Binding the DUF6593 domain-containing protein from Mycena

A binder at this site must cover greasy and aromatic side chains, spread over loops and a helix, while accommodating the lysines and arginine beside them. The target is a DUF6593 domain-containing protein from Mycena, and the binder is an 83-residue helical miniprotein. Every structure and outcome here is computed, and none is measured.

Target sequence: MFLKMTEISPINTVFYDGNTGRPLYKTSTPKLLGGTTHVSCAIESPLTSPEHGGAETTQFAHLASIDFHEYHIKKPSVITFRGNERVVNEWLKKEGAGRGWWGPHRPFTAEDGKDYKWLLKANHVELRTNDVSEILVACFHPRKDRLFKKGKEPAALEVKEGYEAILDEIVVTFVFLEQLRGIYDRGEEVIS

Starting binder: MLTLEERVEKLQERVEKLDDNEEDLIEKIHILQFFIEQALEIIENSKDEKEKKEAEKTAEKLISKLADLVEKVEKLQAERKKQ

Computed backbone of the complex, before any changes:
């Protein structure tokens, strides 16, 4: 499954199904400085059927709130997921030898009772099983700017077959971690 | 003499008093704060003395950049409020 994004920013975008064009998740951050990111998921209504222009009438239900505090000294980031408040560093624990400016691995146990880990890399984040197999579960594909072609390829979060049961957790944790990785990505110019 | 962490805490208090204007500069302030925090974590937690020394140099450089940028934004915001 490919969740395509309408905008480059993970905190203000719509994630839509790349095959059907249907909106699946929405993120909104009304106040960019110190504001809470609201993550919502599409709900089915009588007006969302394909025959009746469902894309224009898609309704969203609240899924999570993200309070991003990674730029504050000793102030924890918090995700309230399905009404359950979780301190990010307790939920998405920092783990890893080889820690550098890219940040540590982020292992967690998902609602399915299985162990996963997020990896922050130079140009994307990816989710793998937290075992010796390290099976790829999800991978972010950044937006591609075409030098000599009209238009742009949208950014997409690819979720591998068989992991749809934890899709909500994948999207919510992705939004936090891609925002975090984006700071590393933009930071080279600022810190030099 | 203040520690690196104490200097950063004082600068963070000043950043929290800034309004939302000058968004590009505020973003740069946030990016500096983020990397300063990463360097401070390495200083506190690393067992590699070479890594710690490099993180200390990075923190010193970035704290200086942050102080300059915060002062610049404070002056811009103060000047705007006089009008």
């Amino acid at each position: 499954m490919f969740l395509k994004m309408t905008e480059i920013s993970p905190i203000n975008t719509v994630f839509y199904d790349g095959n059907t064009g249907r909106p699946l998740y929405k993120t909104s951050t009304p106040k960019l400085l110190g504001g809470t990111t609201h993550v919502s998921c599409a709900i089915e209504s009588p007006l969302t059927s394909p025959e009746h222009g469902g894309a224009e009438t898609t309704q969203f239900a609240h899924l999570a709130s993200i309070d991003f505090h990674e730029y504050h000294i000793k102030k924890p980031s918090v995700i309230t997921f399905r009404g359950n408040e979780r301190v990010v560093n307790e939920w998405l624990k920092k783990e890893g030898a080889g820690r550098g400016w890219w940040g540590p691995h982020r292992p967690f146990t998902a609602e399915d009772g299985k162990d996963y880990k997020w990896l922050l890399k130079a140009n994307h984040v990816e989710l793998r099983t937290n075992d010796v197999s390290e099976i790829l579960v999800a991978c972010f594909h950044p937006r591609k700017d075409r030098l000599f072609k009209k238009g742009k390829e949208p950014a997409a979060l690819e979720v591998k077959e068989g992991y749809e049961a934890i899709l909500d957790e994948i999207v919510v944790t992705f939004v936090f971690l891609e925002q975090l990785r984006g700071i590393y990505d933009r930071g080279e110019e600022v810190i030099s | 003499m203040l520690t690196l962490e104490e200097r950063v805490e004082k600068l963070q208090e000043r950043v929290e008093k800034l309004d939302d204007n000058e968004e590009d500069l505020i973003e740069k302030i946030h990016i500096l704060q983020f990397f300063i925090e990463q360097a401070l974590e390495i200083i506190e937690n690393s067992k590699d003395e070479k890594e710690k020394k490099e993180a200390e140099k990075t923190a010193e450089k970035l704290i200086s950049k942050l102080a300059d940028l915060v002062e610049k934004v404070e002056k811009l915001q103060a000047e705007r409020k006089k009008q």

In the starting model, the binder's second helix lays F34 against target E70, Y71, L180, I183 and Y184, and F35 against target W101, Y184, G187 and I191. The first helix meets target I73, and the third reaches target I191 and S192. All replacements are in the binder, and each variant is compared with the working design, the best so far.

What would you anticipate for binding from D19E/D20S/E27R/E41P? Prediction: a large decline. The variant has no reliable pose, so only the old contacts offer clues. E27 and E41 form salt bridges with target R186 and K94, while D20 rests on target L33. Arginine would face a like charge, and proline would remove a bridge and strain the helix. Either could contribute.

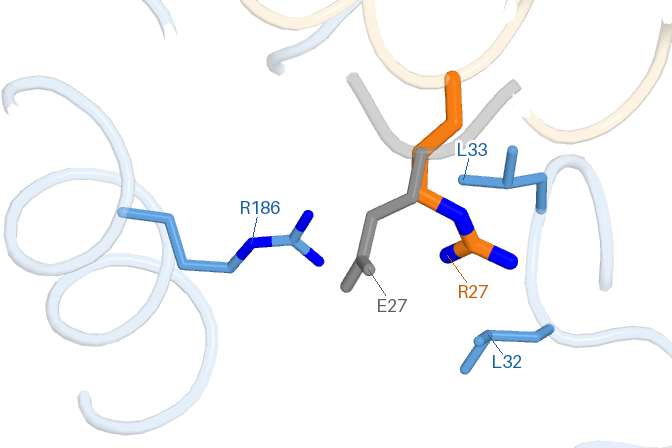
E27R near target L32, L33 and R186, with the old side chain gray, the new one orange and target residues blue. Throughout, dashed lines are the polar contacts of just the one model drawn; the text counts only contacts that most of the models share.

Does E16D/H30Y/E44K/T58R bind more tightly or more loosely? Prediction: about as well as before, so the working design stays. Tyrosine keeps the histidine's contacts with target L33 and Y71. Position 44 loses its salt bridge to target K74, but binder E9 forms one, perhaps compensating. D16 makes no lasting contact, and R58 only grazes target W101 and I191.

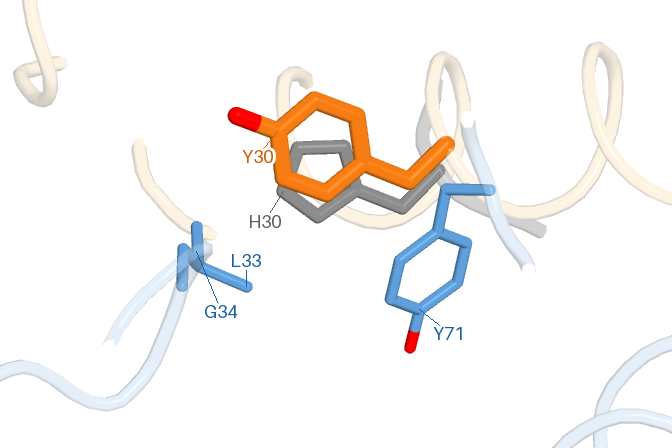
H30Y beside target L33, G34 and Y71.

If L32I/F34Y/E41L/L62I goes in, does binding go down? Prediction: yes, sharply, and the binder cannot be placed with confidence. Tyrosine adds a hydroxyl to F34's largely hydrophobic niche, and leucine cannot replace E41's salt bridge. The isoleucines branch closer to the backbone than the leucines lying on target V190 and I191. No single cause is isolated.

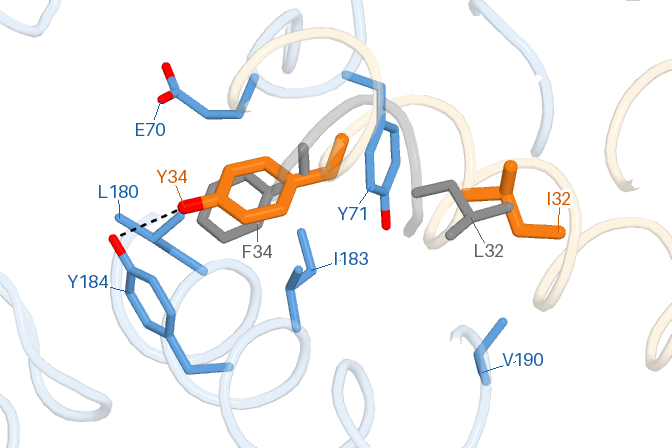
F34Y and L32I with target Y71, L180, I183, Y184 and V190.

Does Q12M gain or lose affinity? Prediction: it loses affinity, and its pose is uncertain. Q12 lies against target I73 and hydrogen-bonds to its backbone. Methionine has similar reach but no donor, which suggests that the hydrogen bond matters.

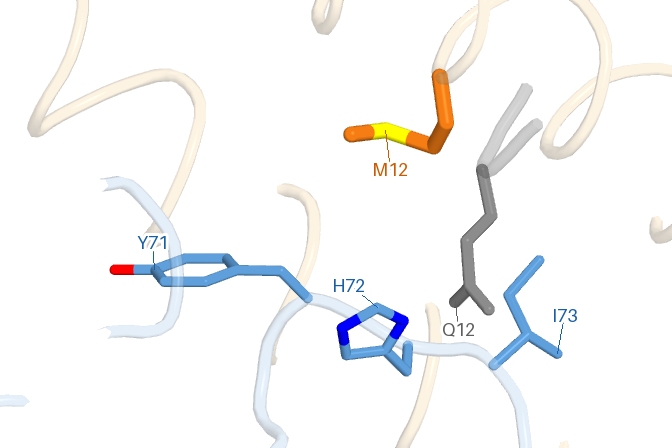
Q12M beside target Y71, H72 and I73.

Is F34P a gain, a loss or neutral for binding? Prediction: a large loss, with no dependable pose. Proline removes the ring that spans target Y71 and the hydrophobic face around target I183. It also lacks the amide hydrogen a helix needs, so lost packing and a distorted backbone may both count.

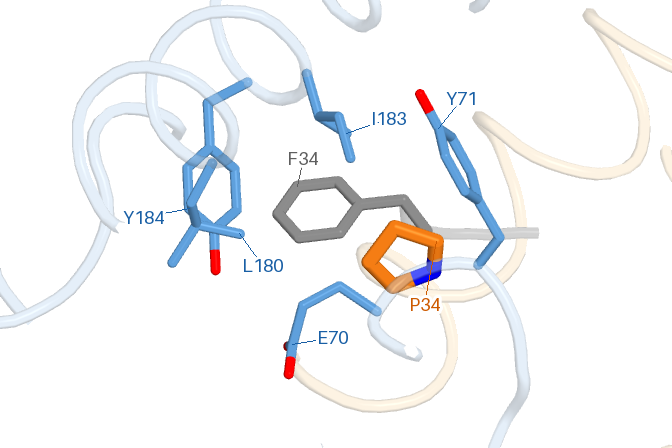
F34P facing target E70, Y71, L180, I183 and Y184.

With Q12Y/I26L/K28E/A39V, would the binder hold on more firmly? Prediction: no, less firmly, and without a settled pose. Tyrosine removes the same amide that methionine did, a plausible shared cause. However, the variant also alters I26 on target L33, reverses the charge of K28 on target V190, and enlarges A39, which has no regular target partner.

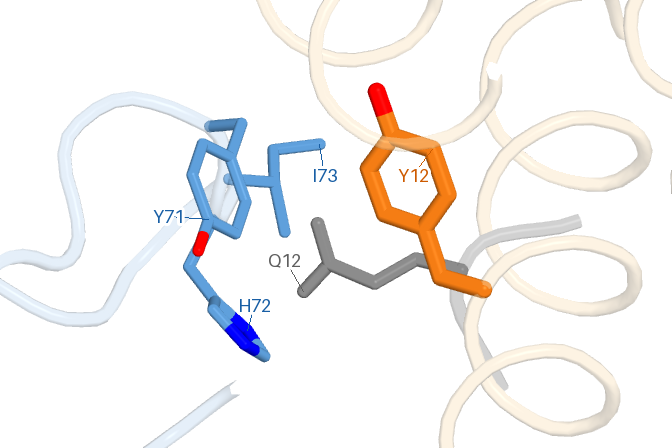
Q12Y beside target Y71, H72 and I73.

What outcome would you expect from L18F? Prediction: a decline in binding. This loop leucine has no lasting contact with the target, and the variant gives no trustworthy pose, so the contacts do not explain the result.

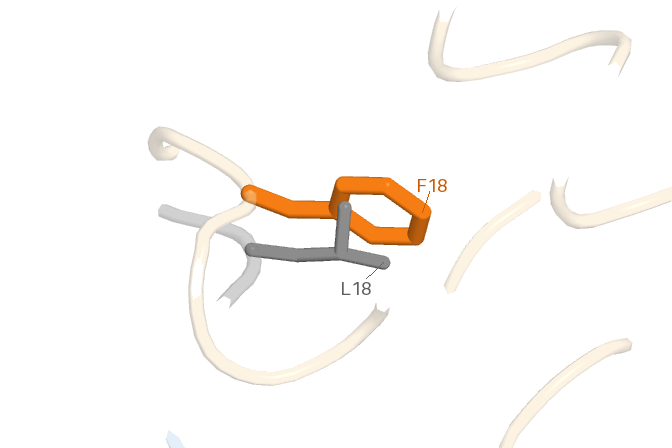
L18F, with no target residue near enough to draw.

Is binding tighter or looser with E27F? Prediction: looser, with the placement in doubt. Phenylalanine cannot reproduce the glutamate's salt bridge to target R186. Together with the earlier variant containing arginine here, this suggests a preference for negative charge.

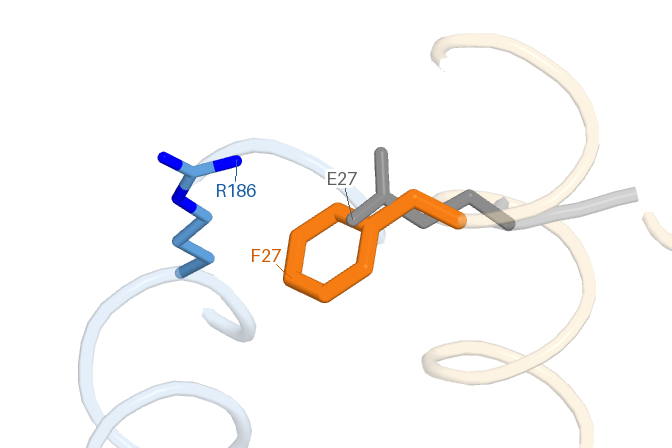
E27F beside target R186.

Does introducing L18F/Q33M/Q38E/L66A lower binding? Prediction: no, binding rises, and this becomes the working design. Q38 only brushes target Y184, whereas E38 lies against it and forms a hydrogen bond, a natural pairing of carboxylate and phenol. Position 33 trades glutamine on target Y71 for methionine on the nonpolar target I73. These changes plausibly help, although binder D20 loosens from target L33. F18 and A66 have no steady target contact, and since L18F fares worse alone, its inclusion is no evidence of benefit.

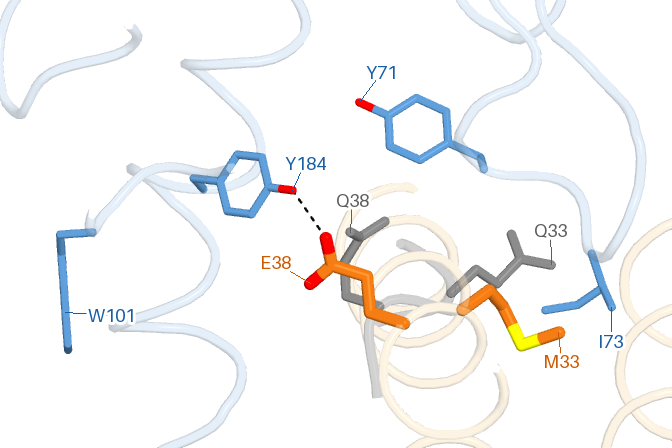
Q38E and Q33M with target Y71, I73, W101 and Y184.

Does E5K/I26L/L32Y/M33Y gain or lose affinity? Prediction: it loses a great deal, and no convincing pose emerges. E5K removes a salt bridge to target K74, while I26 has little contact to lose. Two bulky tyrosines replace the aliphatic side chains on target V190 and I73, so crowding is a possible cause.

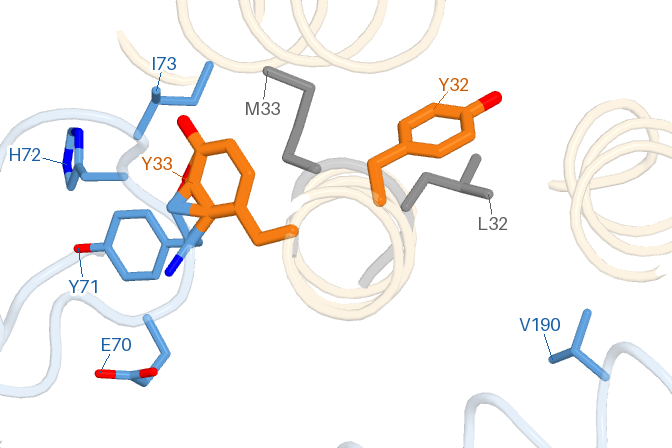
M33Y and L32Y with target Y71, H72, I73 and V190.

How would you label the effect of E5K/H30L/E37L on binding: gain, loss or neutral? Prediction: a gain, and all three replacements are carried forward. E37 touches only target I73, whereas L37 nestles against target Y71, H72 and I73. Exchanging a charge for a hydrocarbon plausibly suits this patch. L30 preserves the contacts with target L33 and Y71, and K5 gives up the salt bridge to target K74 and leans on target I73. Binder E9 now meets target I73 and K74, and binder E16 hydrogen-bonds to target H72. The credit belongs to the set, but E5K alone seems unlikely to explain the preceding variant's loss.

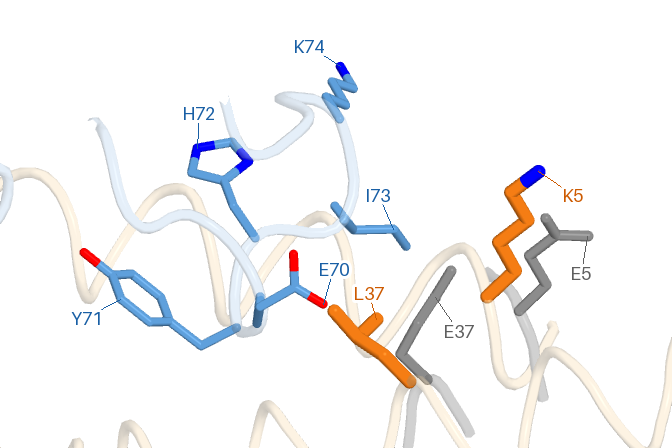
E37L and E5K with target Y71, H72, I73 and K74.

Would E41Q give a firmer hold? Prediction: no, about the same, and E41 stays. The salt bridge to target K94 fades to a glancing contact. It therefore seems dispensable, and its removal alone probably does not explain the earlier losses involving proline or leucine here.

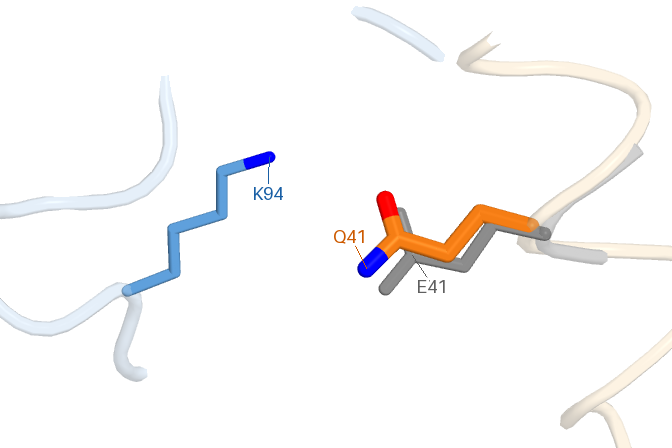
E41Q beside target K94.

What would you anticipate from L30Y/L37I/K65M/R80K? Prediction: a large decline in binding, with an unresolved pose. Isoleucine reshapes the side chain fitted against target Y71, H72 and I73. Methionine removes K65's hydrogen bonds to the backbone of target V190, I191 and S192. Both are stronger suspects than Y30, tolerated in an earlier combination, or position 80, which has no steady target contact.

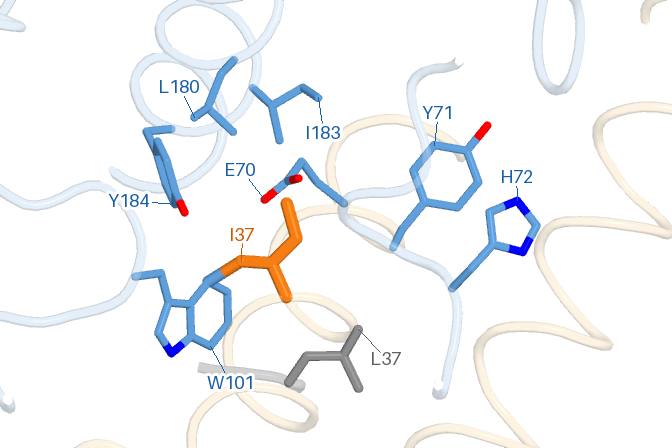
L37I amid target residues including Y71, H72 and Y184.

Does E16D bind more tightly or more loosely? Prediction: more tightly, and it joins the working design. Both acids hydrogen-bond to target H72, while binder K5 slips off target I73, so the contacts offer no clear explanation. The shorter aspartate may hold the bond with less flexibility to lose. In its earlier, neutral combination it made no such bond, which suggests that context matters.

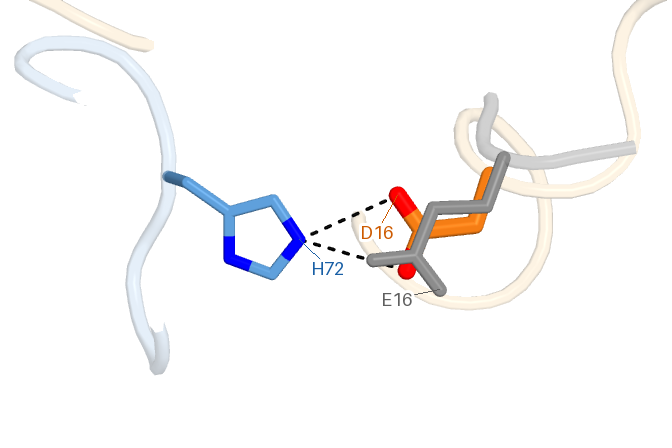
E16D beside target H72.

If D20E goes in, does binding drop? Prediction: no, it holds steady, and D20 stays. Aspartate only skims target K31 and L33, while the longer glutamate hydrogen-bonds to the backbone of target L32 and L33 and rests on target L32. The cost of ordering a flexible, solvated side chain may offset these contacts.

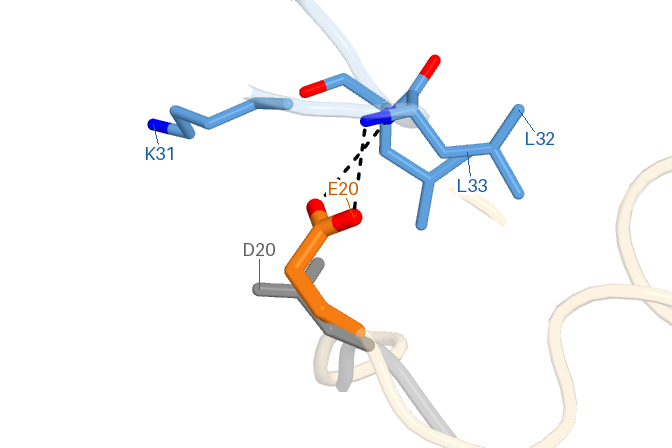
D20E with target K31, L32 and L33.

The best design overall carries E5K/E16D/L18F/H30L/Q33M/E37L/Q38E/L66A. It is predicted to bind far better than the start, with a confidently modelled interface in which binder M33 now lies on target Y71.

Final binder: MLTLKERVEKLQERVDKFDDNEEDLIEKILILMFFILEALEIIENSKDEKEKKEAEKTAEKLISKAADLVEKVEKLQAERKKQ

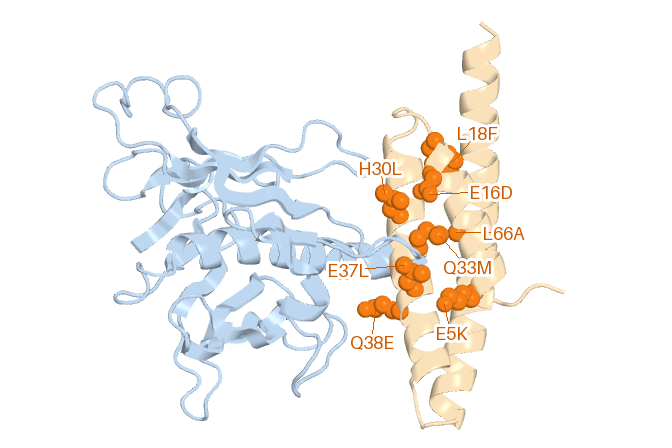
The final complex, with the target pale blue, the binder pale orange and side chains changed from the start as orange spheres.

The predictions favor a hydrophobic second helix centred on binder F34, between target Y71, L180, I183 and Y184, with F35 alongside on target W101 and I191. Binder L30, M33 and L37 cover the target loop around Y71, while I31, L32 and L62 cover target V190 and I191.

Around that core, they favor glutamine at binder position 12 for the target I73 backbone, aspartate at 16 for target H72, and glutamate at 27 for target R186. Binder E38 against target Y184 and K65 against the backbone near target S192 also fit, though neither is tested alone. The charge at binder position 41 appears optional. The models argue against proline in the second helix and against removing the polar groups at 12 and 27. More tentatively, they disfavor tyrosine at 32, 33 or 34 and isoleucine in place of the interface leucines.